# Minibinder substitutions against a Rhodobacterales transglutaminase domain protein

Target, a transglutaminase domain protein from Rhodobacterales: MNGLAPEQRAAPAATNVLDIQHPEVRTAAEQALEDGAEDDTAKAVAFNYAVRDGISYEVFGTGLPETDLKASSILKARRGFCLHKAILFAALCRSQGIPCRMAAARVRNHISSPNLTKLAGGDVFLHWFNQVWLQGRWIKAAPVFNRLLCRIYRIPPLEFDGTGDAFVQGHAAGQEMQYLDAPVLFEAPQADQLVRHVASHHPLMVPASLRVPRERDTAAL

Starting minibinder: MDEYTEELLAEARDILQKNPDLLYGPDFDDEAREVINEANDEMARNDGEASKEMLRRVLRHFRKFSQ

Here is the predicted structure of the unmutated complex.
Amino acid sequence: MNGLAPEQRAAPAATNVLDIQHPEVRTAAEQALEDGAEDDTAKAVAFNYAVRDGISYEVFGTGLPETDLKASSILKARRGFCLHKAILFAALCRSQGIPCRMAAARVRNHISSPNLTKLAGGDVFLHWFNQVWLQGRWIKAAPVFNRLLCRIYRIPPLEFDGTGDAFVQGHAAGQEMQYLDAPVLFEAPQADQLVRHVASHHPLMVPASLRVPRERDTAAL
Amino acid sequence: MDEYTEELLAEARDILQKNPDLLYGPDFDDEAREVINEANDEMARNDGEASKEMLRRVLRHFRKFSQ
């Protein structure tokens, strides 16, 4: 414990979306671990698959208010996109004392649709994933696209064994998701912070009532 | 048998390509979501495999949007 860096010690903490003490979160963690995962690597692997395959990938049927971003709410709804899945993975890991943070980066070659592309404002998407502290280092995990979705689209599901990075989703015809920037890291994610980051890249995806407050608007003066 | 499963998946793929928002969600009703959750749960229990019957149930909901 005393040998951990400050960010590693802080990464187990709860936030207003990482509600790690909620009974839903604790029950989901226990269920994911029922096959006997005991060390942090085995637990993180179990959580990766619980999130990847237990939460259906949906963009339009999911919400951005704090109440919809809570890990407990995501478990109840059983649906979300990369943002929700990254929240849930971090909550499950932190519930077991495993340091885990959220990461966001711009990507090309994301699975999309004409309506999603319109809402995103183009073919560059803000993609959410995780960094998890295993074996003395940060390992990237992206438990985002369900096996069912991958089977339908004929893309390989992203596998994670806890020993190396697993965040580059394969695509049709040998293409893969392309990360354009170093990720922005969220050690203590709060709902308003996450929504502001989404709005800065995809303003059409965020209802006006949830966008960055206009504290310095000249009308307020 | 394996060919039949691949035919079901190919039909699902064709429907999604023509109606790409179907799996992104705004027009799913609660019944469709329940079937998708059951399919995900079955695949988790069966090493990533879903039964033909489960895939037909999924397709029945997708077909609502191919009209």

Nothing was measured at the bench; all structures and effects on binding were model predictions.

## Candidate 1

The binder substitutions p.Asp21Asn and p.Leu23Tyr were predicted to be harmless but no improvement. In the binder's loop, Asn21 hydrogen-bonded to the backbone of target Asn115 but gave up Ser113. Tyr23 still lay against target Leu149 and exchanged Tyr153 for Ile111. The starting design remained the current lead.

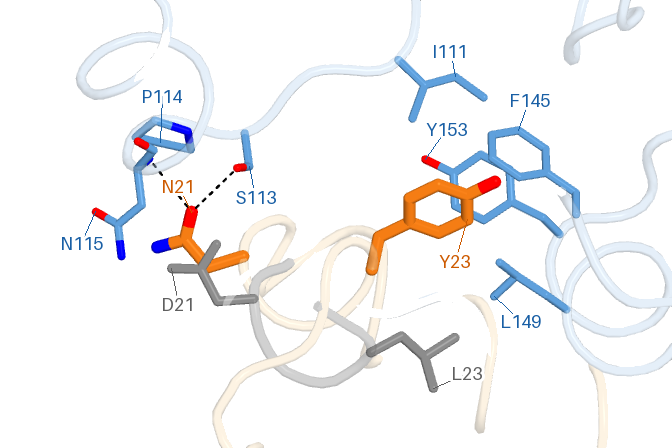
Binder p.Leu23Tyr and p.Asp21Asn, with old side chains in gray and new ones in orange, near target Ile111, Ser113, Asn115, Leu149 and Tyr153 in blue. The close-ups each come from a single predicted structure, whose polar contacts are dashed; only those that persist from model to model count as bonds in the text.

## Candidate 2

Pairing p.Leu23Tyr with p.Arg33His was computed to be neutral, and neither was kept. On binder helix 2, Arg33 had formed a salt bridge with target Glu58 while sitting near the like-charged Arg79. His33 hydrogen-bonded to both, so lost attraction and relieved repulsion may have canceled out. Tyr23 contacted only target Leu149.

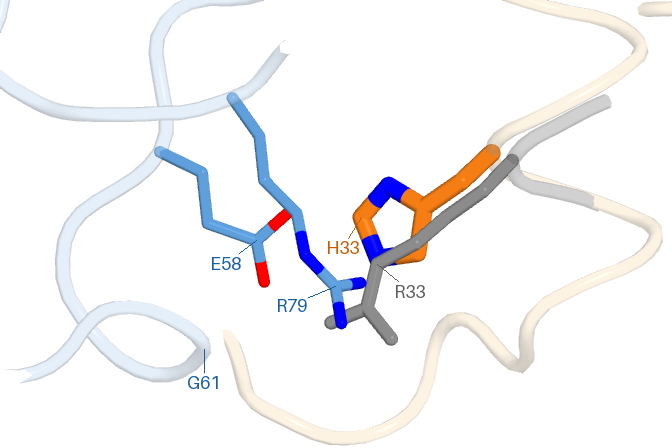
Binder p.Arg33His with target Glu58, Gly61 and Arg79.

## Candidate 3

Together, p.Arg13Asn, p.Leu23Glu, p.Asn40His and p.Asp41Tyr were predicted to be very harmful. The binder could not be placed reliably, leaving its new contacts unknown. Possible causes included putting a charge where Leu23 had met target Leu149 and Tyr153, and removing the Asp41 carboxylate that had paired with target Arg78.

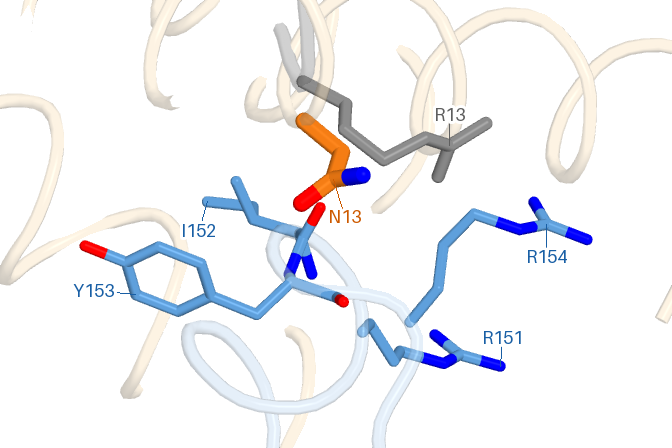
Binder p.Arg13Asn with target Arg151, Ile152, Tyr153 and Arg154.

## Candidate 4

The pair p.Pro20Leu and p.Tyr24Ala was predicted to be harmless, though it did not displace the current lead. Pro20 had rested on target Ser113 and Pro114, and Tyr24 had spanned target Tyr57, Val59, Phe60 and Ile111 through Ser113. Neither replacement held a lasting contact. The contacts did not explain why so large a loss was tolerated.

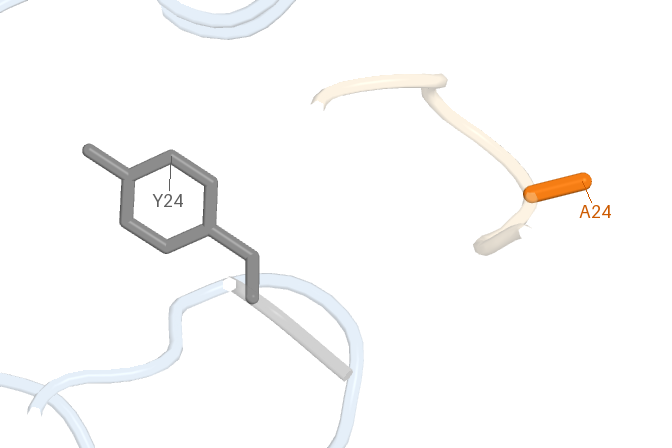
Binder p.Tyr24Ala, with the old binder overlaid on the new pose and no target residue near enough to draw.

## Candidate 5

Combining p.Leu16Lys, p.Leu23Arg, p.Tyr24Leu and p.Gly25Ala was computed to be unfavorable. The two original leucines had covered target Leu149, Ile152 and Tyr153, a largely nonpolar patch that probably suited charged replacements poorly. Lys16 only grazed target Tyr153, while Arg23 lay against target Phe60. Leu24 and Ala25 made little or no contact, and binder Asp21 lost its hydrogen bonds.

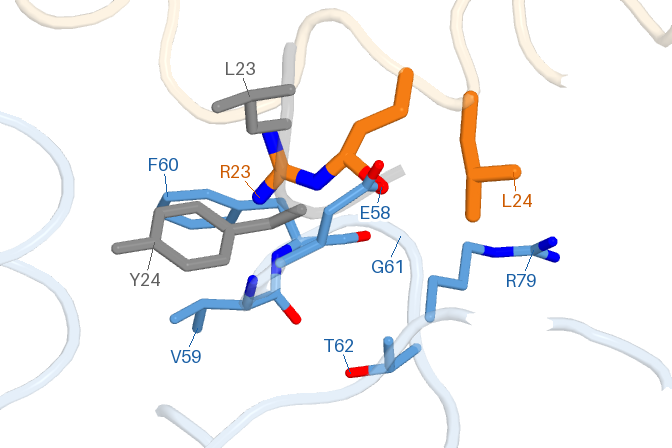
Binder p.Tyr24Leu and p.Leu23Arg near target Glu58, Val59 and Phe60, with the old binder overlaid on the new pose.

## Candidate 6

A harmful effect was predicted for p.Asp21Tyr with p.Ala39Gln. Tyr21 leaned on target Phe60 in place of the aspartate's hydrogen bonds to Ser113 and Asn115, and neighboring binder residues shed contacts. Gln39 reached target Leu148 more fully than alanine had. The bulky ring may have unsettled the loop, although its effect was not isolated.

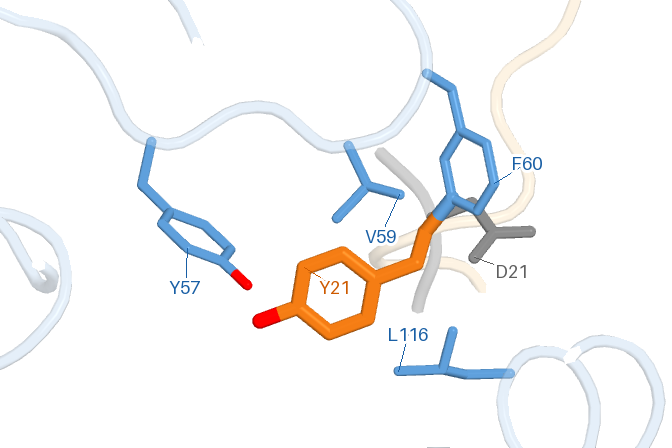
Binder p.Asp21Tyr near target Tyr57, Val59, Phe60 and Leu116, with the old binder overlaid on the new pose.

## Candidate 7

The set p.Arg13Met, p.Pro26Ala, p.Asp41Asn and p.Glu49Met was computed to be unfavorable. Met13 touched target Tyr153 but lacked arginine's hydrogen bond to the Ile152 backbone, and neutral Asn41 forfeited the salt bridge to target Arg78. Either loss could have mattered; contacts at binder positions 26 and 49 hardly changed.

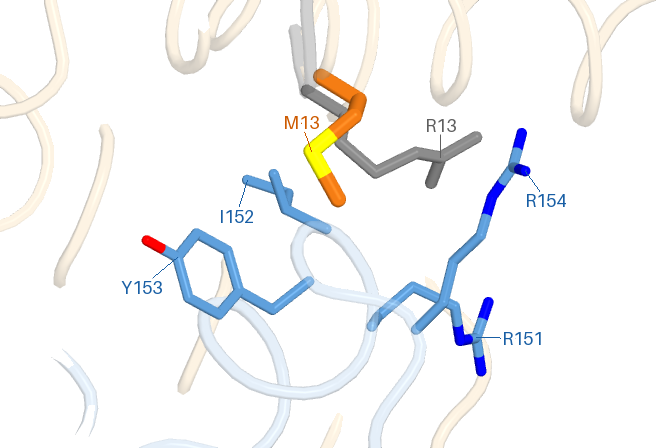
Binder p.Arg13Met with target Ile152, Tyr153 and Arg154.

## Candidate 8

The substitutions p.Arg13Phe and p.Pro26Glu were predicted to be helpful, and both entered the current lead. On helix 1, Phe13 lay against target Tyr153 and Arg154, removing a positive charge from beside the latter. In the loop, Glu26 kept the contact with target Phe60 and added a hydrogen bond to Asn115. Either change could have supplied the gain.

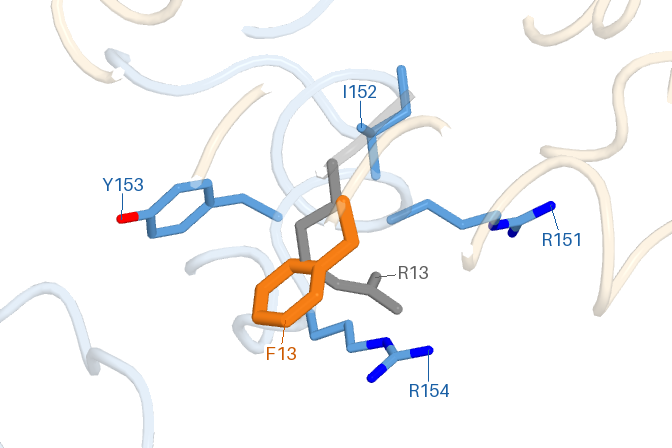
Binder p.Arg13Phe with target Ile152, Tyr153 and Arg154.

## Candidate 9

Little net change was computed for p.Leu9Val, p.Leu23Met, p.Glu26Gln and p.Asn37His, so the current lead stood. Val9 preserved contacts with target Arg151 and Ile152, and Met23 stayed on target Leu149. Gln26 lost the hydrogen bond to target Asn115 while His37 added one to the backbone of target Arg78, perhaps an even trade.

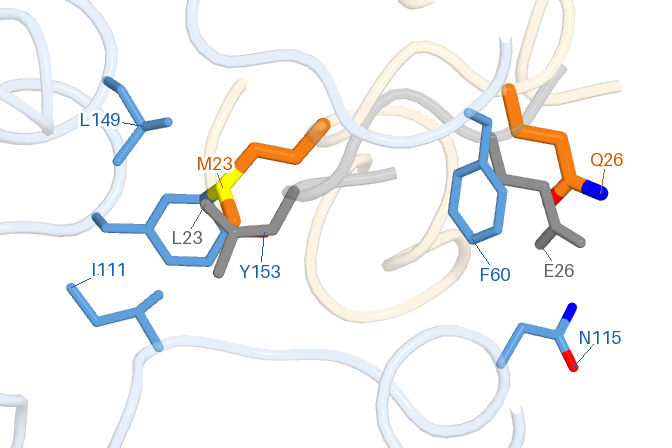
Binder p.Leu23Met and p.Glu26Gln with target Phe60, Asn115, Leu149 and Tyr153.

## Candidate 10

Introducing p.Glu26Pro, p.Phe28His, p.Asn40Gln and p.Gly48Lys was computed to be strongly unfavorable. Pro26 gave up the hydrogen bond to target Asn115, His28 left target Glu58, and Lys48 lost glycine's backbone bond to target Arg151. These losses apparently outweighed the new contacts of Gln40 with target Asn146 and Leu148.

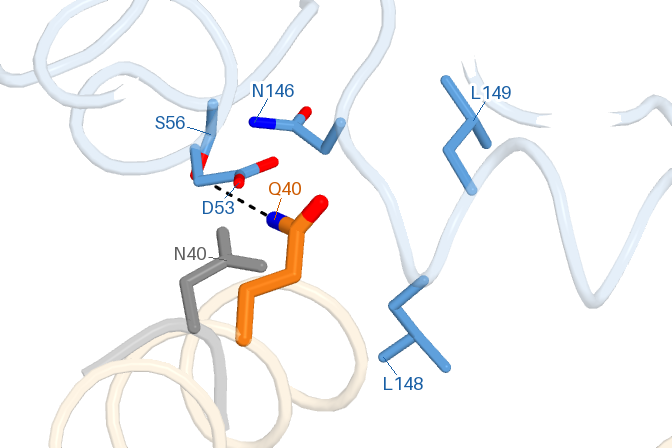
Binder p.Asn40Gln with target Ser56, Asn146 and Leu148.

## Candidate 11

The group p.Leu16Phe, p.Pro20Ala, p.Leu23Met and p.Phe62Leu was predicted to be harmful. Phe16 retained target Ile152 but not Tyr153. The other three positions disengaged, including position 62 on binder helix 3, which had touched target Ile152. Because Met23 had been tolerated in candidate 9, the other substitutions or their combination seemed likelier causes.

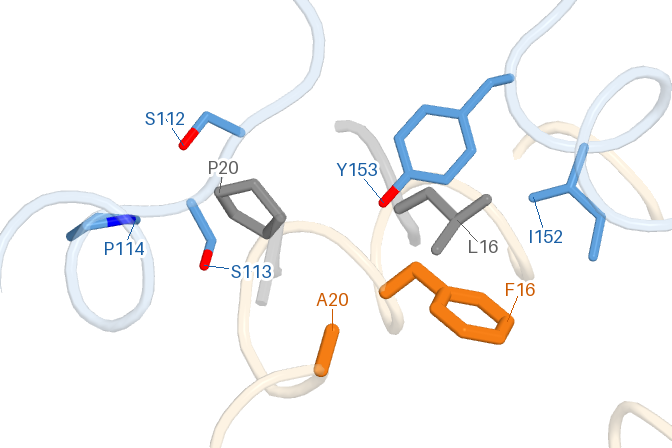
Binder p.Leu16Phe and p.Pro20Ala with target Ser112, Ser113, Ile152 and Tyr153.

## Candidate 12

A strongly unfavorable result was computed for p.Phe13His, p.Asp21Glu, p.Arg33Pro and p.Ile36Asn. No dependable binding geometry emerged. Proline removed the side chain that had paired with target Glu58 and, lacking a backbone amide hydrogen, may have disrupted binder helix 2. Lengthening Asp21 might also have upset its bonds to target Ser113, Asn115 and Leu116.

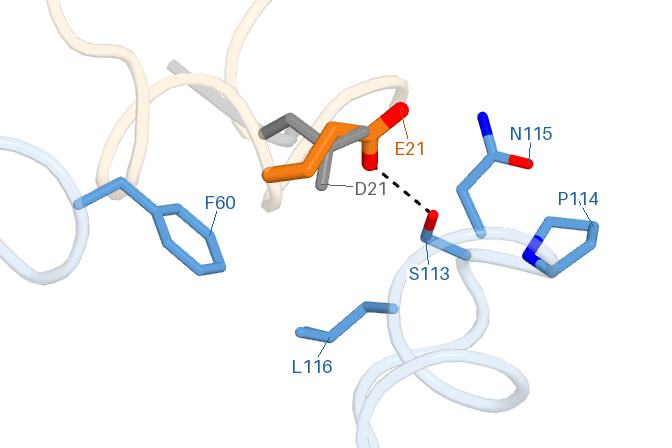
Binder p.Asp21Glu with target Phe60, Ser113, Asn115 and Leu116.

## Candidate 13

Together, p.Leu9Phe, p.Phe13His, p.Tyr24Ile and p.Asn40Glu were computed to be favorable, and this candidate became the current lead. Phe9 extended its reach to target Leu148, and His13 hydrogen-bonded to the backbone of target Ile152. Ile24 dropped the backbone bonds to target Val59 and Phe60 and nestled among Tyr57, Ile111, Ser112 and Tyr153.

Glu40 kept the hydrogen bond to target Ser56, adding another to Asn146 and a salt bridge with Arg78. Both nonpolar coverage and charge pairing plausibly contributed, but no single substitution could be credited.

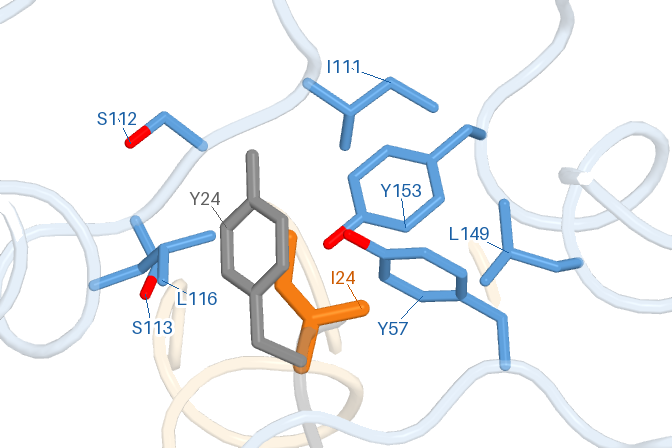
Binder p.Tyr24Ile with target Tyr57, Ile111, Ser112 and Tyr153.

## Candidate 14

The set p.Ile36Asp, p.Ala39Gly, p.Glu40Asp and p.Asp47Glu was predicted to be severely harmful. Asp36 and Gly39 lost touch with target Leu148, and Asp40 kept none of glutamate's contacts despite sharing its charge. Position 47 stayed outside the interface. A shorter reach, a charge facing leucine and a flexible glycine may jointly have loosened helix 2 from the target.

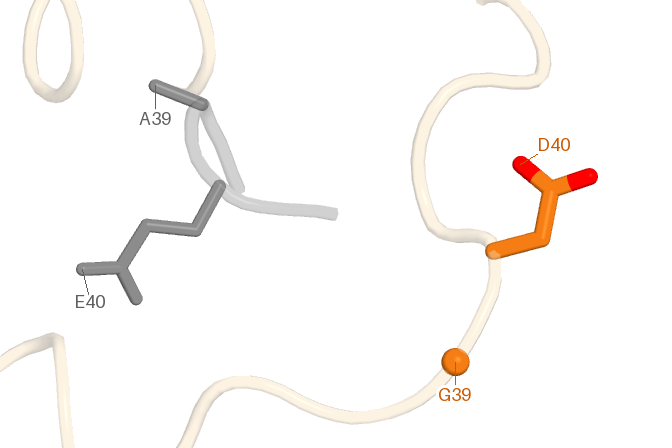
Binder p.Glu40Asp and p.Ala39Gly, with the old binder overlaid on the new pose and no target residue near enough to draw.

## Candidate 15

Combining p.His13Arg, p.Ile24Phe, p.Asn37Arg and p.Ser66Ala was computed to be highly unfavorable. Arg13 sat near target Arg154, and Arg37 near target Arg78 and Arg79, suggesting charge repulsion. Phe24 touched more target residues than isoleucine had, but binder Gly25 lost its backbone bond to target Asn115. Position 66 made no lasting contact either way.

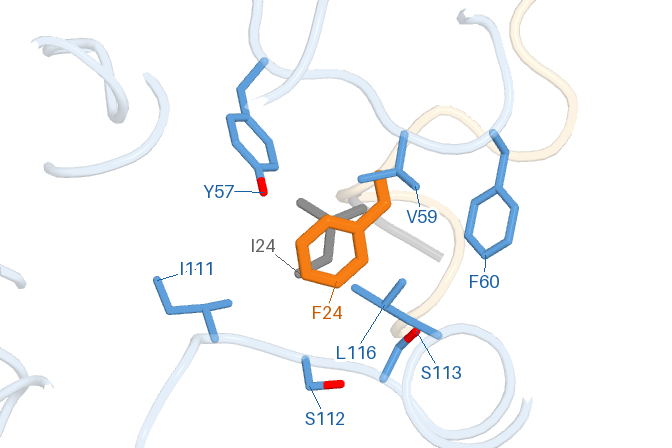
Binder p.Ile24Phe with target Tyr57, Val59, Phe60 and Ile111.

## Candidate 16

A very harmful effect was predicted for p.Leu16Phe, p.Ile24Met, p.Asn37Trp and p.Glu40Arg. Arg40 bonded to the backbone of target Asp53 and Gly54, but replaced the Arg78 salt bridge with a probably repulsive pairing. Met24 made backbone bonds to target Val59 and Phe60, while binder Gly25 again lost its own. Phe16 switched from target Tyr153 to Ile152, and Trp37 retained target Ser56 and Arg78.

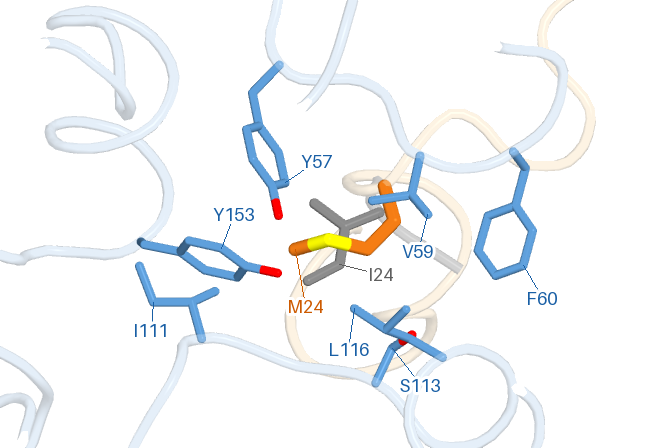
Binder p.Ile24Met with target Tyr57, Val59, Phe60, Ile111 and Tyr153.

## Candidate 17

The pair p.His13Gln and p.Gly25Thr was computed to be strongly unfavorable. Gln13 hydrogen-bonded to target Arg154 instead of the Ile152 backbone. Thr25 lost the backbone bond to target Asn115, and binder Ile24 parted from target Ile111. Glycine may have allowed a loop shape that branched threonine resisted, though the two substitutions were not separated.

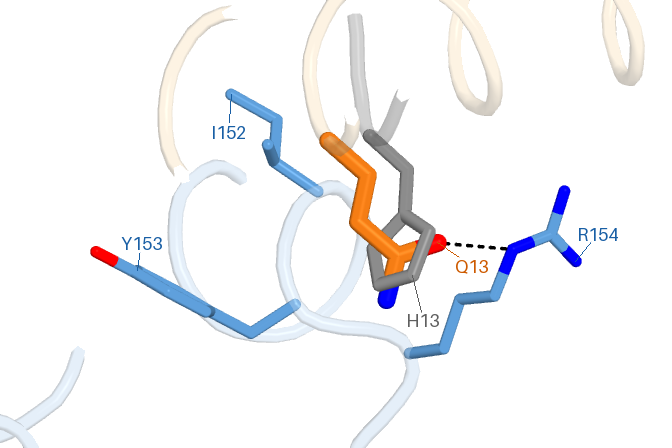
Binder p.His13Gln with target Ile152, Tyr153 and Arg154.

## Candidate 18

The substitutions p.Thr5Val, p.Phe28Leu, p.Asn37Trp and p.Lys52Ala were predicted to be helpful, and all were kept. Trp37 preserved the hydrogen bond to target Ser56 and offered Arg78 a broad ring, a common partner for arginine. Leu28 mostly withdrew from target Glu58, while binder Asp27 gained a salt bridge with target Arg79. Val5 and Ala52 lay outside the interface, and the source of the gain remained uncertain.

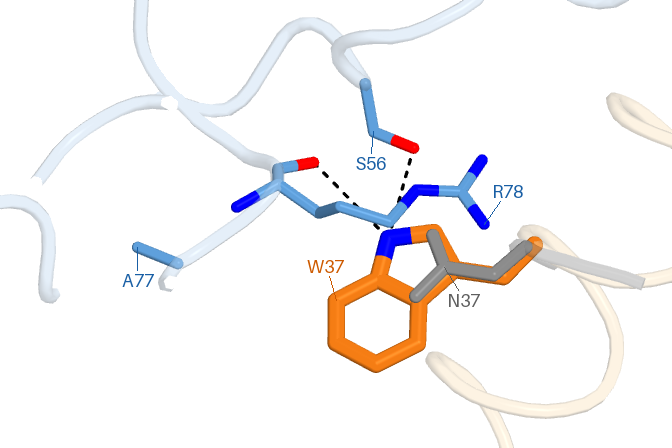
Binder p.Asn37Trp with target Ser56, Ala77 and Arg78.

## What the predictions favored

Candidate 18 was the best overall, computed to be far more favorable than the start, with a confidently predicted interface.

Final sequence: MDEYVEELFAEAHDILQKNPDLLIGEDLDDEAREVIWEAEDEMARNDGEASAEMLRRVLRHFRKFSQ

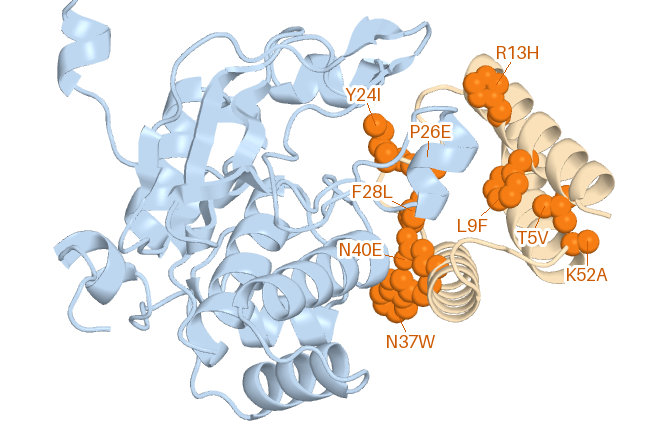
The whole final complex, with the target in pale blue, the binder in pale orange and side chains that differ from the start as orange spheres.

The predictions favored nonpolar cover for target Leu148, Leu149, Ile152 and Tyr153, supplied by binder Phe9, Ala12, Leu16, Leu23, Ile24, Met43 and Phe62. Beside target Arg154, the improved designs carried a ring, phenylalanine or histidine, at binder position 13. In the binder loop, a small polar residue at 21 and glycine at 25 suited hydrogen bonding around target Asn115. Target Arg78 and Arg79 were best met by the binder's acidic Asp27, Glu40 and Asp41, with Trp37 alongside.

Less favorable designs added positive charge near target arginines, put charges against the nonpolar patch, or introduced proline or glycine into binder helix 2. Extra contacts alone, especially at binder position 24, were a poor guide to predicted binding. Because substitutions always came in groups, each of these preferences remained an inference.